# Reading a minibinder interface, swap by swap

A tyrosine on a helix offers a binder both an aromatic ring to lean on and a hydroxyl for hydrogen bonds. It marks the site on our target, an HMA2 domain-containing protein from Anaerobiospirillum.

Target sequence: MSLLKSLIPAKTKANYIVSQVEVASLIPGRLRVICKALKTDADLRRQVEEQLQSVGAISSYKINDITGSVLIHYETEKVSKDKFLTELLLLAHEKLHKARA

Starting minibinder, 93 residues: QSIKKIIKILKKILKALKKLLKLIEQGKIEKAKSYAKSLYALFNSDEYKSFLSFIKIAISNSYHNGDVSGLKKFIREIIAEVKKKIKELKKQQ

Backbone model:
């Protein structure tokens, strides 16, 4: 049922996710974030992998459990068709540039 | 008829989100995770599994960061959207 999708606005979900990670790098087709909880919580790593695997625009990912780094490769054309992913990348870009200011 | 069923489901979701928020405010992390899982019975759908998995991830991550304020704000925003949808649908009855 798509009722749940309409209850979680894309911007609200994207804002929350970006607020919870450090953005280490972003170039077209490639995003790297840091989530420290992934260093110590194996169940969380598994749950995050399941979420990443459900995203059709993601072509590959790698979680480094020593650093908490998540490297994500994505297909830019598929992202452009997804409001949530478009908003997420916009916010990640803004956060990355703010951190360098 | 169909609108009445949707409103009933939304009211159940609203009650569930308010209880989840209360558990998080009380610092009851394991109970919040367990309660989030019990919500599967509301929909029996793969979309609900994805939502539940995201909520469980959010709870675990907030605990590790030592800051649940962002999670509480997120849940409050979803609660507000559910309330707004219920109002909108009641106008259509």
């Amino acid at each position: 049922m798509s009722l749940l999708k309409s209850l979680i606005p894309a911007k609200t979900k994207a804002n929350y996710i970006v607020s919870q990670v450090e953005v280490a790098s972003l170039i077209p087709g490639r995003l790297r974030v840091i989530c420290k909880a992934l260093k110590t919580d194996a169940d969380l790593r598994r749950q995050v992998e399941e979420q990443l695997q459900s995203v059709g625009a993601i072509s590959s990912y790698k979680i480094n459990d020593i650093t908490g780094s998540v490297l994500i490769h994505y297909e830019t054309e598929k992202v452009s068709k997804d409001k949530f992913l478009t908003e997420l990348l916009l916010l990640a870009h803004e956060k990355l540039h703010k951190a360098r200011a | 008829q169909s609108i009445k069923k949707i409103i009933k489901i939304l009211k159940k979701i609203l009650k569930a989100l308010k209880k989840l928020l209360k558990l998080i405010e009380q610092g009851k992390i394991e109970k919040a995770k367990s309660y989030a899982k019990s919500l599967y019975a509301l929909f029996n759908s793969d979309e609900y599994k994805s939502f539940l998995s995201f909520i469980k991830i959010a709870i675990s991550n907030s605990y590790h960061n030592g800051d649940v304020s962002g999670l509480k704000k997120f849940i409050r925003e979803i609660i507000a959207e559910v309330k707004k949808k219920i109002k909108e649908l009641k106008k259509q009855q």

However plausible they look, the structures and binding effects here are computed, not measured. Every swap is made in the binder, on the best design so far, called the template.

## Step 1

Is phenylalanine 54 to tyrosine likely to strengthen binding? No, it is predicted to weaken it greatly.

On binder helix 3, Phe54 rests against target Lys13, Tyr16 and Ile17. Tyrosine trades the Tyr16 contact for Ile8 and hydrogen-bonds to the Lys13 backbone. That bond may not repay the cost of burying a hydroxyl.

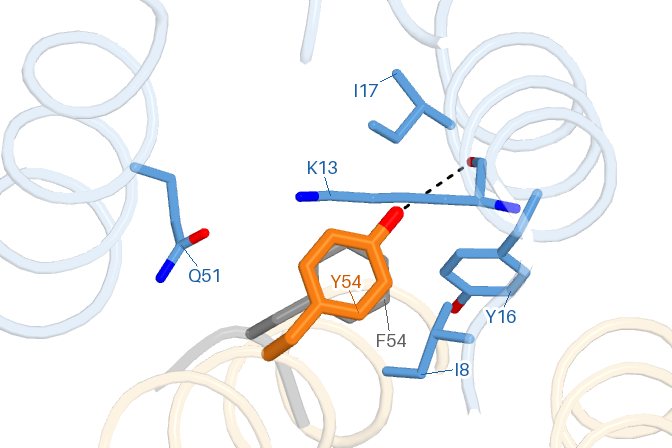
Phenylalanine 54 (gray) to tyrosine (orange), with target Lys13, Tyr16 and Ile17 in blue. Only one of the repeated predictions is pictured each time, with dashes for its possible hydrogen bonds; the text goes by what most predictions agree on, which may be fewer bonds.

## Step 2

Do phenylalanine 51 to isoleucine, histidine 64 to arginine and isoleucine 78 to valine enhance, reduce or preserve affinity? Together they sharply reduce predicted affinity.

In the template, Phe51 meets target Ile8, His64 touches target Ala37 and hydrogen-bonds to Asp41, and Ile78 grazes target Leu7 and Ile8. The variant cannot be placed reliably, so the damaging swap is unknown.

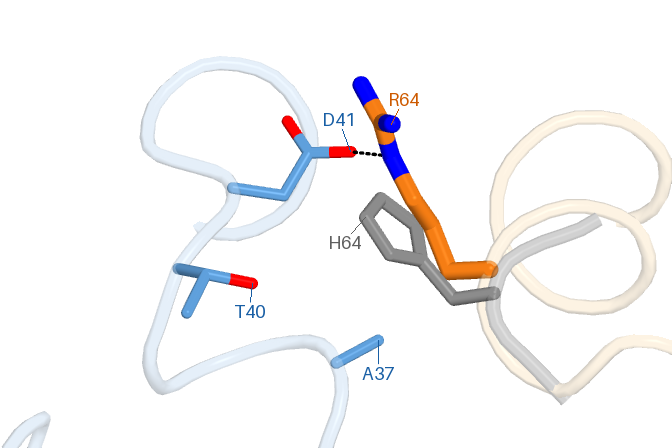
Histidine 64 to arginine, with target Ala37, Thr40 and Asp41.

## Step 3

Does glutamate 77 to glutamine leave binding unchanged? Yes, the prediction is about the same, and the template stays.

Acid and amide both lie against target Thr12 from binder helix 4, suggesting that this contact needs no charge.

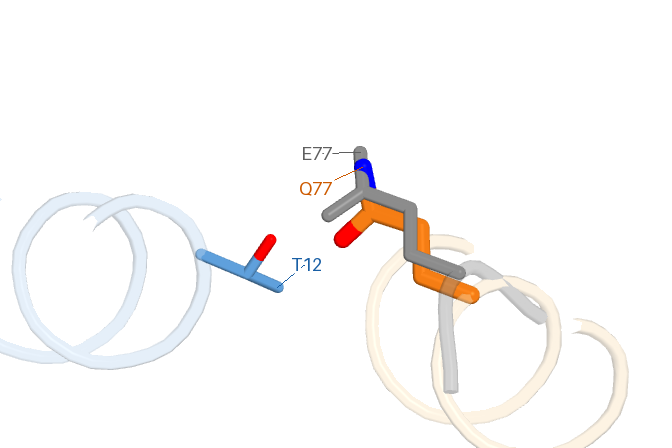
Glutamate 77 to glutamine, with target Thr12.

## Step 4

Do isoleucine 6 to methionine, phenylalanine 51 to alanine and isoleucine 57 to phenylalanine compromise binding? No, they strengthen predicted binding, and all three enter the template.

On binder helix 1, Met6 gives up isoleucine's contact with target Leu3. On helix 3, Ala51 touches target Leu7 as well as Ile8, while Phe57 keeps target Leu44 and Val48 but leaves Gln47 and Gln51. Binder Phe43 and Tyr48 now reach target Leu7. Perhaps the small alanine lets that loop settle closer, though no swap can be credited alone.

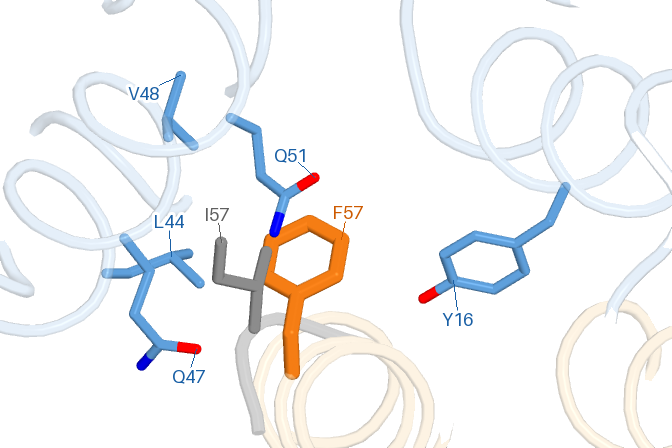
Isoleucine 57 to phenylalanine, with target Leu44, Gln47, Val48 and Gln51.

## Step 5

Would glutamate 47 to aspartate, alanine 51 to valine and asparagine 61 to glutamate improve the template? No, a large setback is predicted.

Binder Asp47 keeps target Lys5 and adds Leu4, and Val51 retains alanine's partners. Binder Glu61 exchanges hydrogen bonds to target Tyr16 and Gln20 for one to the Ala37 backbone, while binder His64 loses its bond to target Asp41. A partly buried charge could be responsible, but is not tested alone.

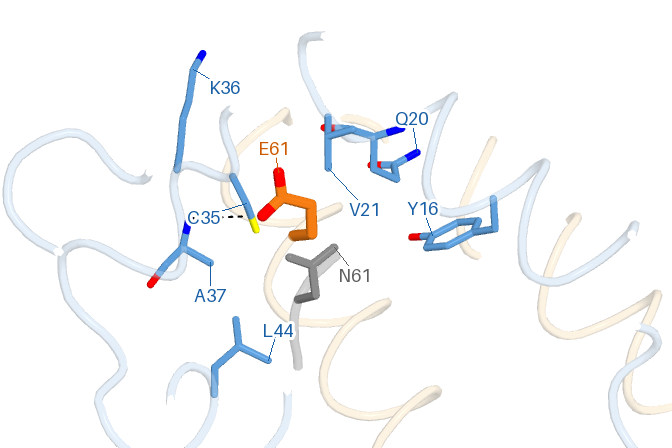
Asparagine 61 to glutamate, with target Tyr16, Gln20, Cys35 and Ala37.

## Step 6

Are glutamate 47 to tryptophan and asparagine 65 to histidine likely to strengthen binding? No, modelled binding is much weaker.

Binder position 47 shifts from target Lys5 to Leu4. His65 merely touches target Gln20, where asparagine makes a hydrogen bond, and binder Ile13 and Phe43 leave target Leu7. Any of these losses might matter.

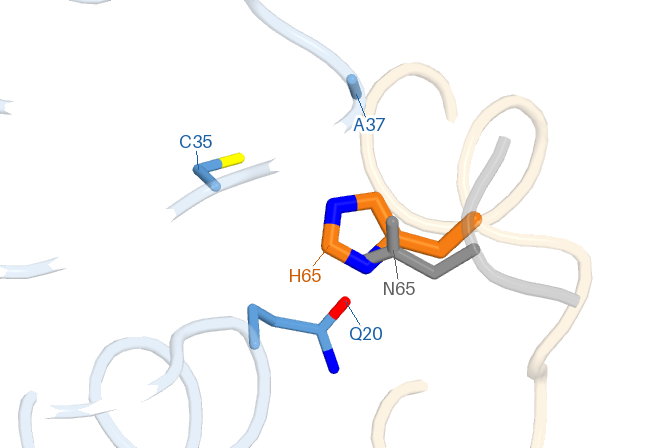
Asparagine 65 to histidine, with target Gln20, Cys35 and Ala37.

## Step 7

Is phenylalanine 74 to tyrosine affinity-enhancing, affinity-reducing or neutral? It is predicted to be affinity-reducing.

From binder helix 4, either ring meets target Ile8, Thr12 and Tyr16, so these contacts do not explain the drop. The hydroxyl may be costly to pull out of water.

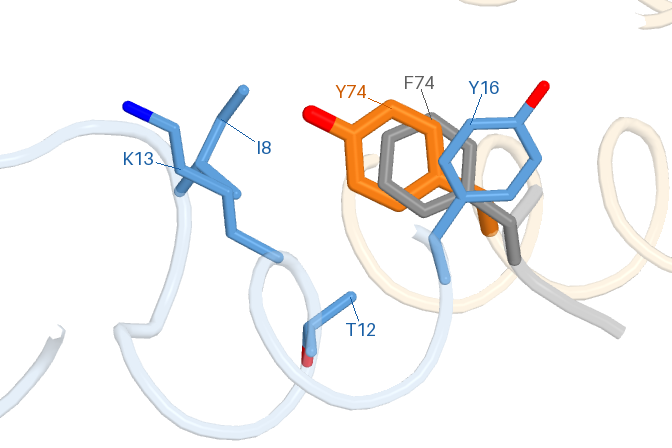
Phenylalanine 74 to tyrosine, with target Ile8, Thr12 and Tyr16.

## Step 8

Do isoleucine 55 to leucine, phenylalanine 57 to leucine and valine 82 to alanine leave binding unchanged? No, computed binding goes down.

Binder position 55 loses a faint touch on target Ile8. Leu57 still covers target Leu44 and Val48 and adds Gln47, while Ala82 settles onto target Leu7, which valine only grazes. However, binder Phe43, Tyr48 and Ala51 all lose Leu7, which may outweigh those gains.

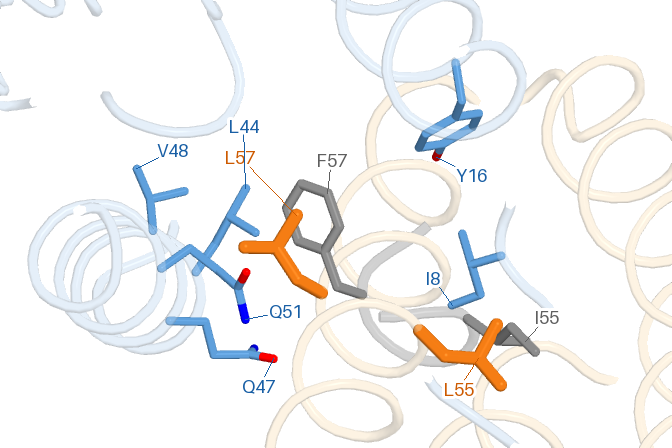
Phenylalanine 57 to leucine and isoleucine 55 to leucine, with target Ile8, Leu44, Gln47 and Val48.

## Step 9

Does phenylalanine 57 to aspartate compromise binding? Yes, the predicted loss is severe.

Aspartate hydrogen-bonds to target Gln47 but abandons Leu44 and Val48. A short, charged side chain presumably cannot replace the ring's cover over this nonpolar patch.

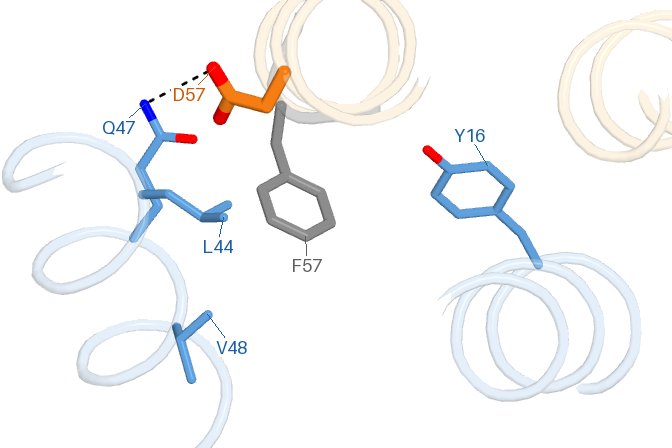
Phenylalanine 57 to aspartate, with target Leu44, Gln47 and Val48.

## Step 10

Would tyrosine 48 to glutamine, alanine 58 to phenylalanine and serine 62 to lysine improve the template? No, they bring a major predicted setback.

In the template, Tyr48 leans on target Leu7, while the small Ala58 and Ser62 hydrogen-bond to target Tyr16, alanine through its backbone. Larger residues may crowd that tyrosine, but the variant yields no dependable structure to check.

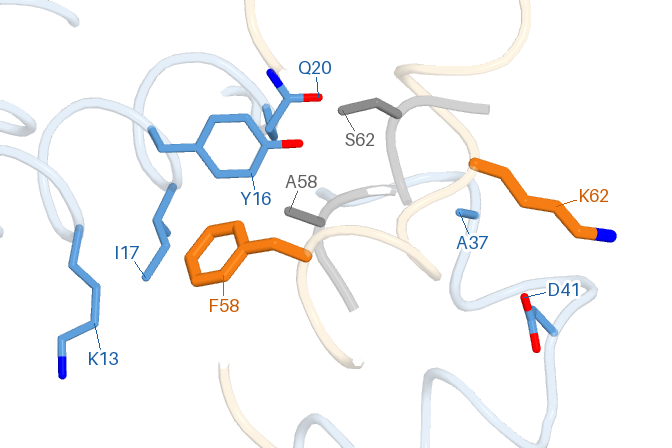
Alanine 58 to phenylalanine and serine 62 to lysine, with target Tyr16, Ile17 and Gln20.

## Step 11

Is serine 62 to lysine alone likely to strengthen binding? No, far weaker binding is expected.

Again the binding arrangement is uncertain. Where serine bonds to target Tyr16, lysine's length or charge probably fits poorly. This swap could account for step 10, although that does not clear its companions.

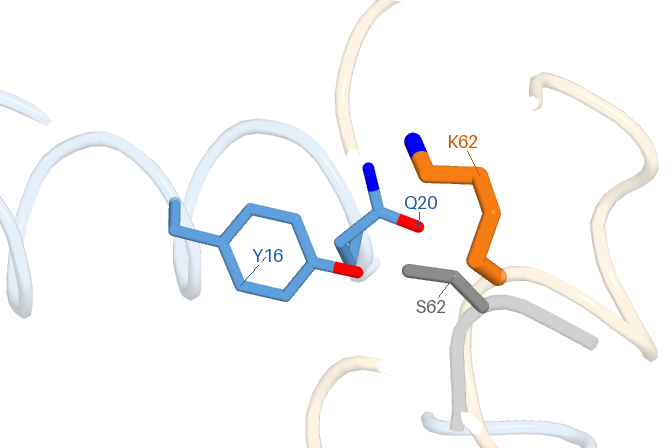
Serine 62 to lysine, with target Tyr16 and Gln20.

## Step 12

Does glutamate 77 to aspartate enhance, reduce or preserve affinity? It is predicted to be neutral and is not kept.

Glutamate hydrogen-bonds to target Thr12 in this template, whereas the shorter aspartate scarcely reaches it. The bond apparently contributes little.

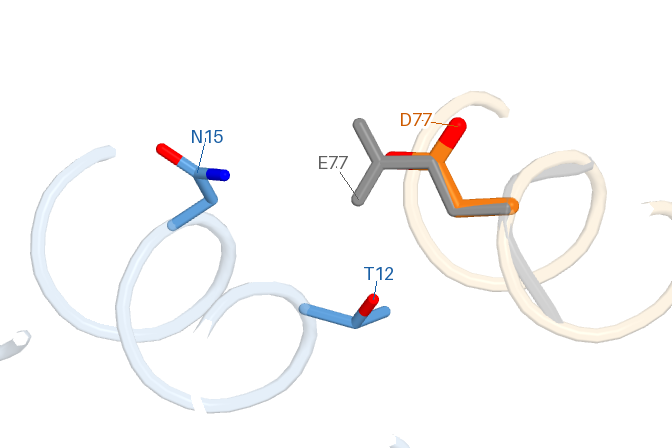
Glutamate 77 to aspartate, with target Thr12 and Asn15.

## Step 13

Does glutamine 92 to asparagine leave binding unchanged? Yes, modelled binding hardly moves, and glutamine stays.

At the end of binder helix 4, Gln92 only brushes target Leu3, and asparagine finds no lasting partner. There seems little to lose here.

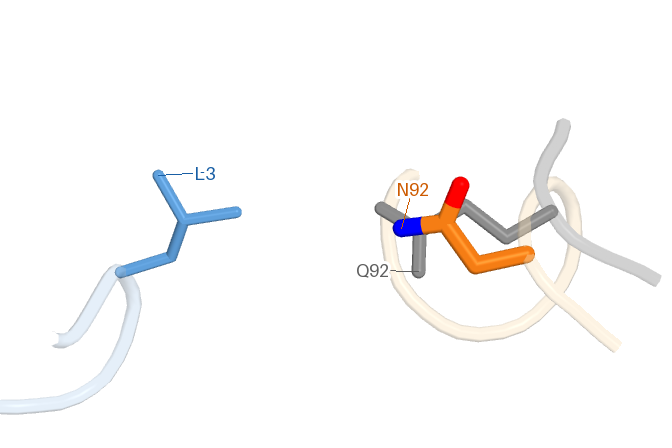
Glutamine 92 to asparagine, with target Leu3.

## Step 14

Do lysine 56 to leucine and lysine 85 to asparagine compromise binding? No, predicted binding strengthens, and both join the template.

On binder helix 3, Leu56 skims target Gln47, where lysine has no stable contact. On helix 4, Lys85 touches target Leu4 and Leu7 and bonds to the Ser6 backbone, whereas Asn85 only grazes Ser6. Binder Ser62 also loses its bond to target Tyr16. The contacts do not explain this gain.

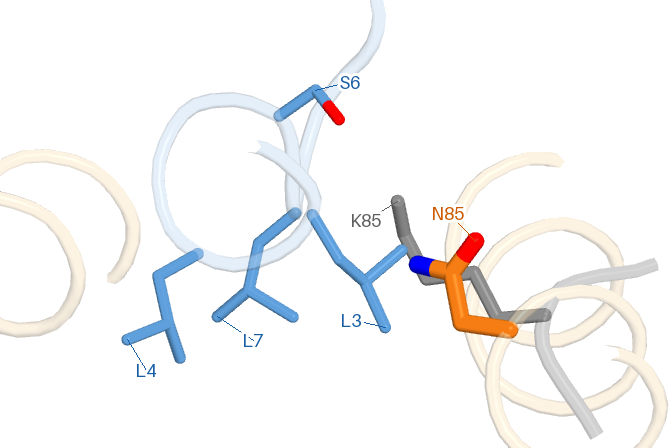
Lysine 85 to asparagine, with target Leu4, Ser6 and Leu7.

## Step 15

Would glutamine 92 to methionine improve the template? No, the predicted move is sideways, and it is not adopted.

A glancing contact with target Met1 gives way to one with Leu3. This helix end appears too peripheral to reward a nonpolar side chain.

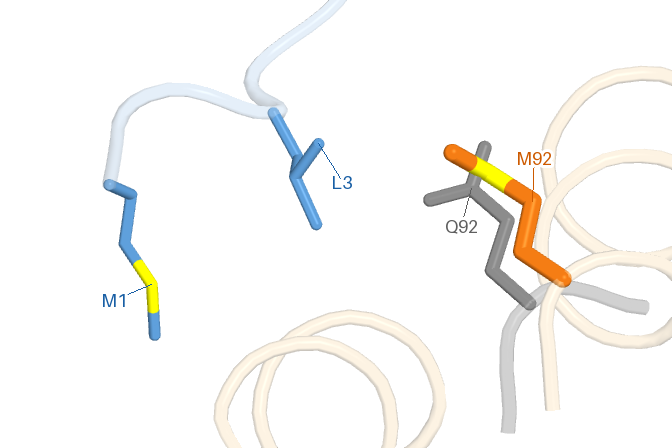
Glutamine 92 to methionine, with target Met1 and Leu3.

## Step 16

Are glutamate 47 to histidine and leucine 71 to isoleucine likely to strengthen binding? No, they are predicted to weaken it.

Like glutamate, His47 only skims the target loop around Lys5. Binder position 71, on helix 4, loses its light touch on target Tyr16, and binder Phe57 leaves Tyr16 too. Removing an acid near a lysine or loosening the tyrosine's surroundings could each contribute.

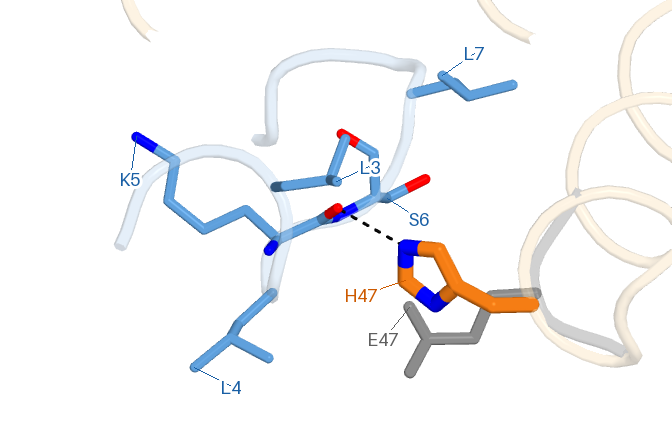
Glutamate 47 to histidine, with target Leu4, Lys5 and Ser6.

## Step 17

Is asparagine 61 to leucine affinity-enhancing, affinity-reducing or neutral? It enhances predicted affinity and is kept.

Asparagine hydrogen-bonds to target Tyr16 and Gln20, whereas leucine nestles against Gln20 and Leu44. Binder Ser62 regains its bonding to target Tyr16, and binder Asn65 adds a bond to the target's Gln20 backbone. Leucine seems to extend the nonpolar cover while its neighbors satisfy the polar groups.

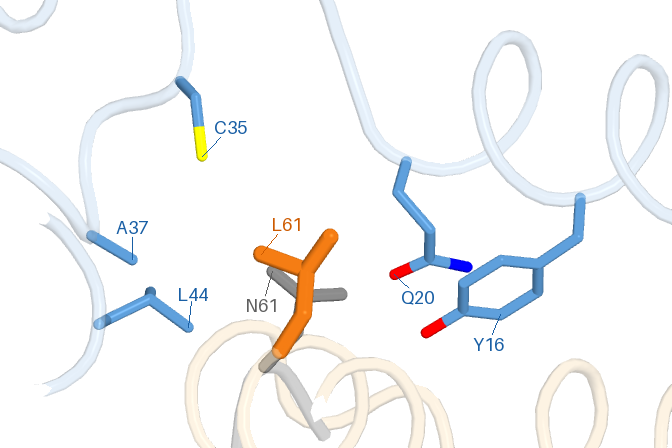
Asparagine 61 to leucine, with target Tyr16, Gln20 and Leu44.

## What the target favors

The best design carries the swaps from steps 4, 14 and 17. It is predicted to bind far better than the start, with a confidently modelled interface.

Final sequence: QSIKKMIKILKKILKALKKLLKLIEQGKIEKAKSYAKSLYALFNSDEYKSALSFILFAISLSYHNGDVSGLKKFIREIIAEVKKNIKELKKQQ

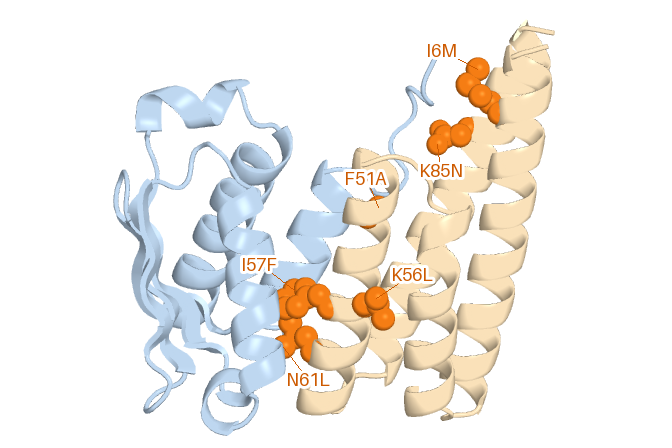
The final complex, with the target pale blue, the binder pale orange and side chains that differ from the start as orange spheres.

The predictions favor a nonpolar core on binder helices 3 and 4. Phe54 and Phe74 meet target Ile8 and Tyr16, Phe57 covers target Leu44 and Val48, and Leu61 lies against target Gln20 and Leu44. Small binder residues, Ala58 and Ser62, accompany target Tyr16. Around this core, binder Asn65 and Asp67 hydrogen-bond to target Gln20, while binder Phe43, Tyr48 and Ala51 gather on target Leu7, though none of these outer positions is tested alone.

The predictions disfavor ring hydroxyls at binder positions 54 and 74, aspartate at 57 and lysine at 62. Positions 77 and 92 tolerate the swaps tried. Overall, they favor preserving nonpolar packing over trading it for an extra hydrogen bond.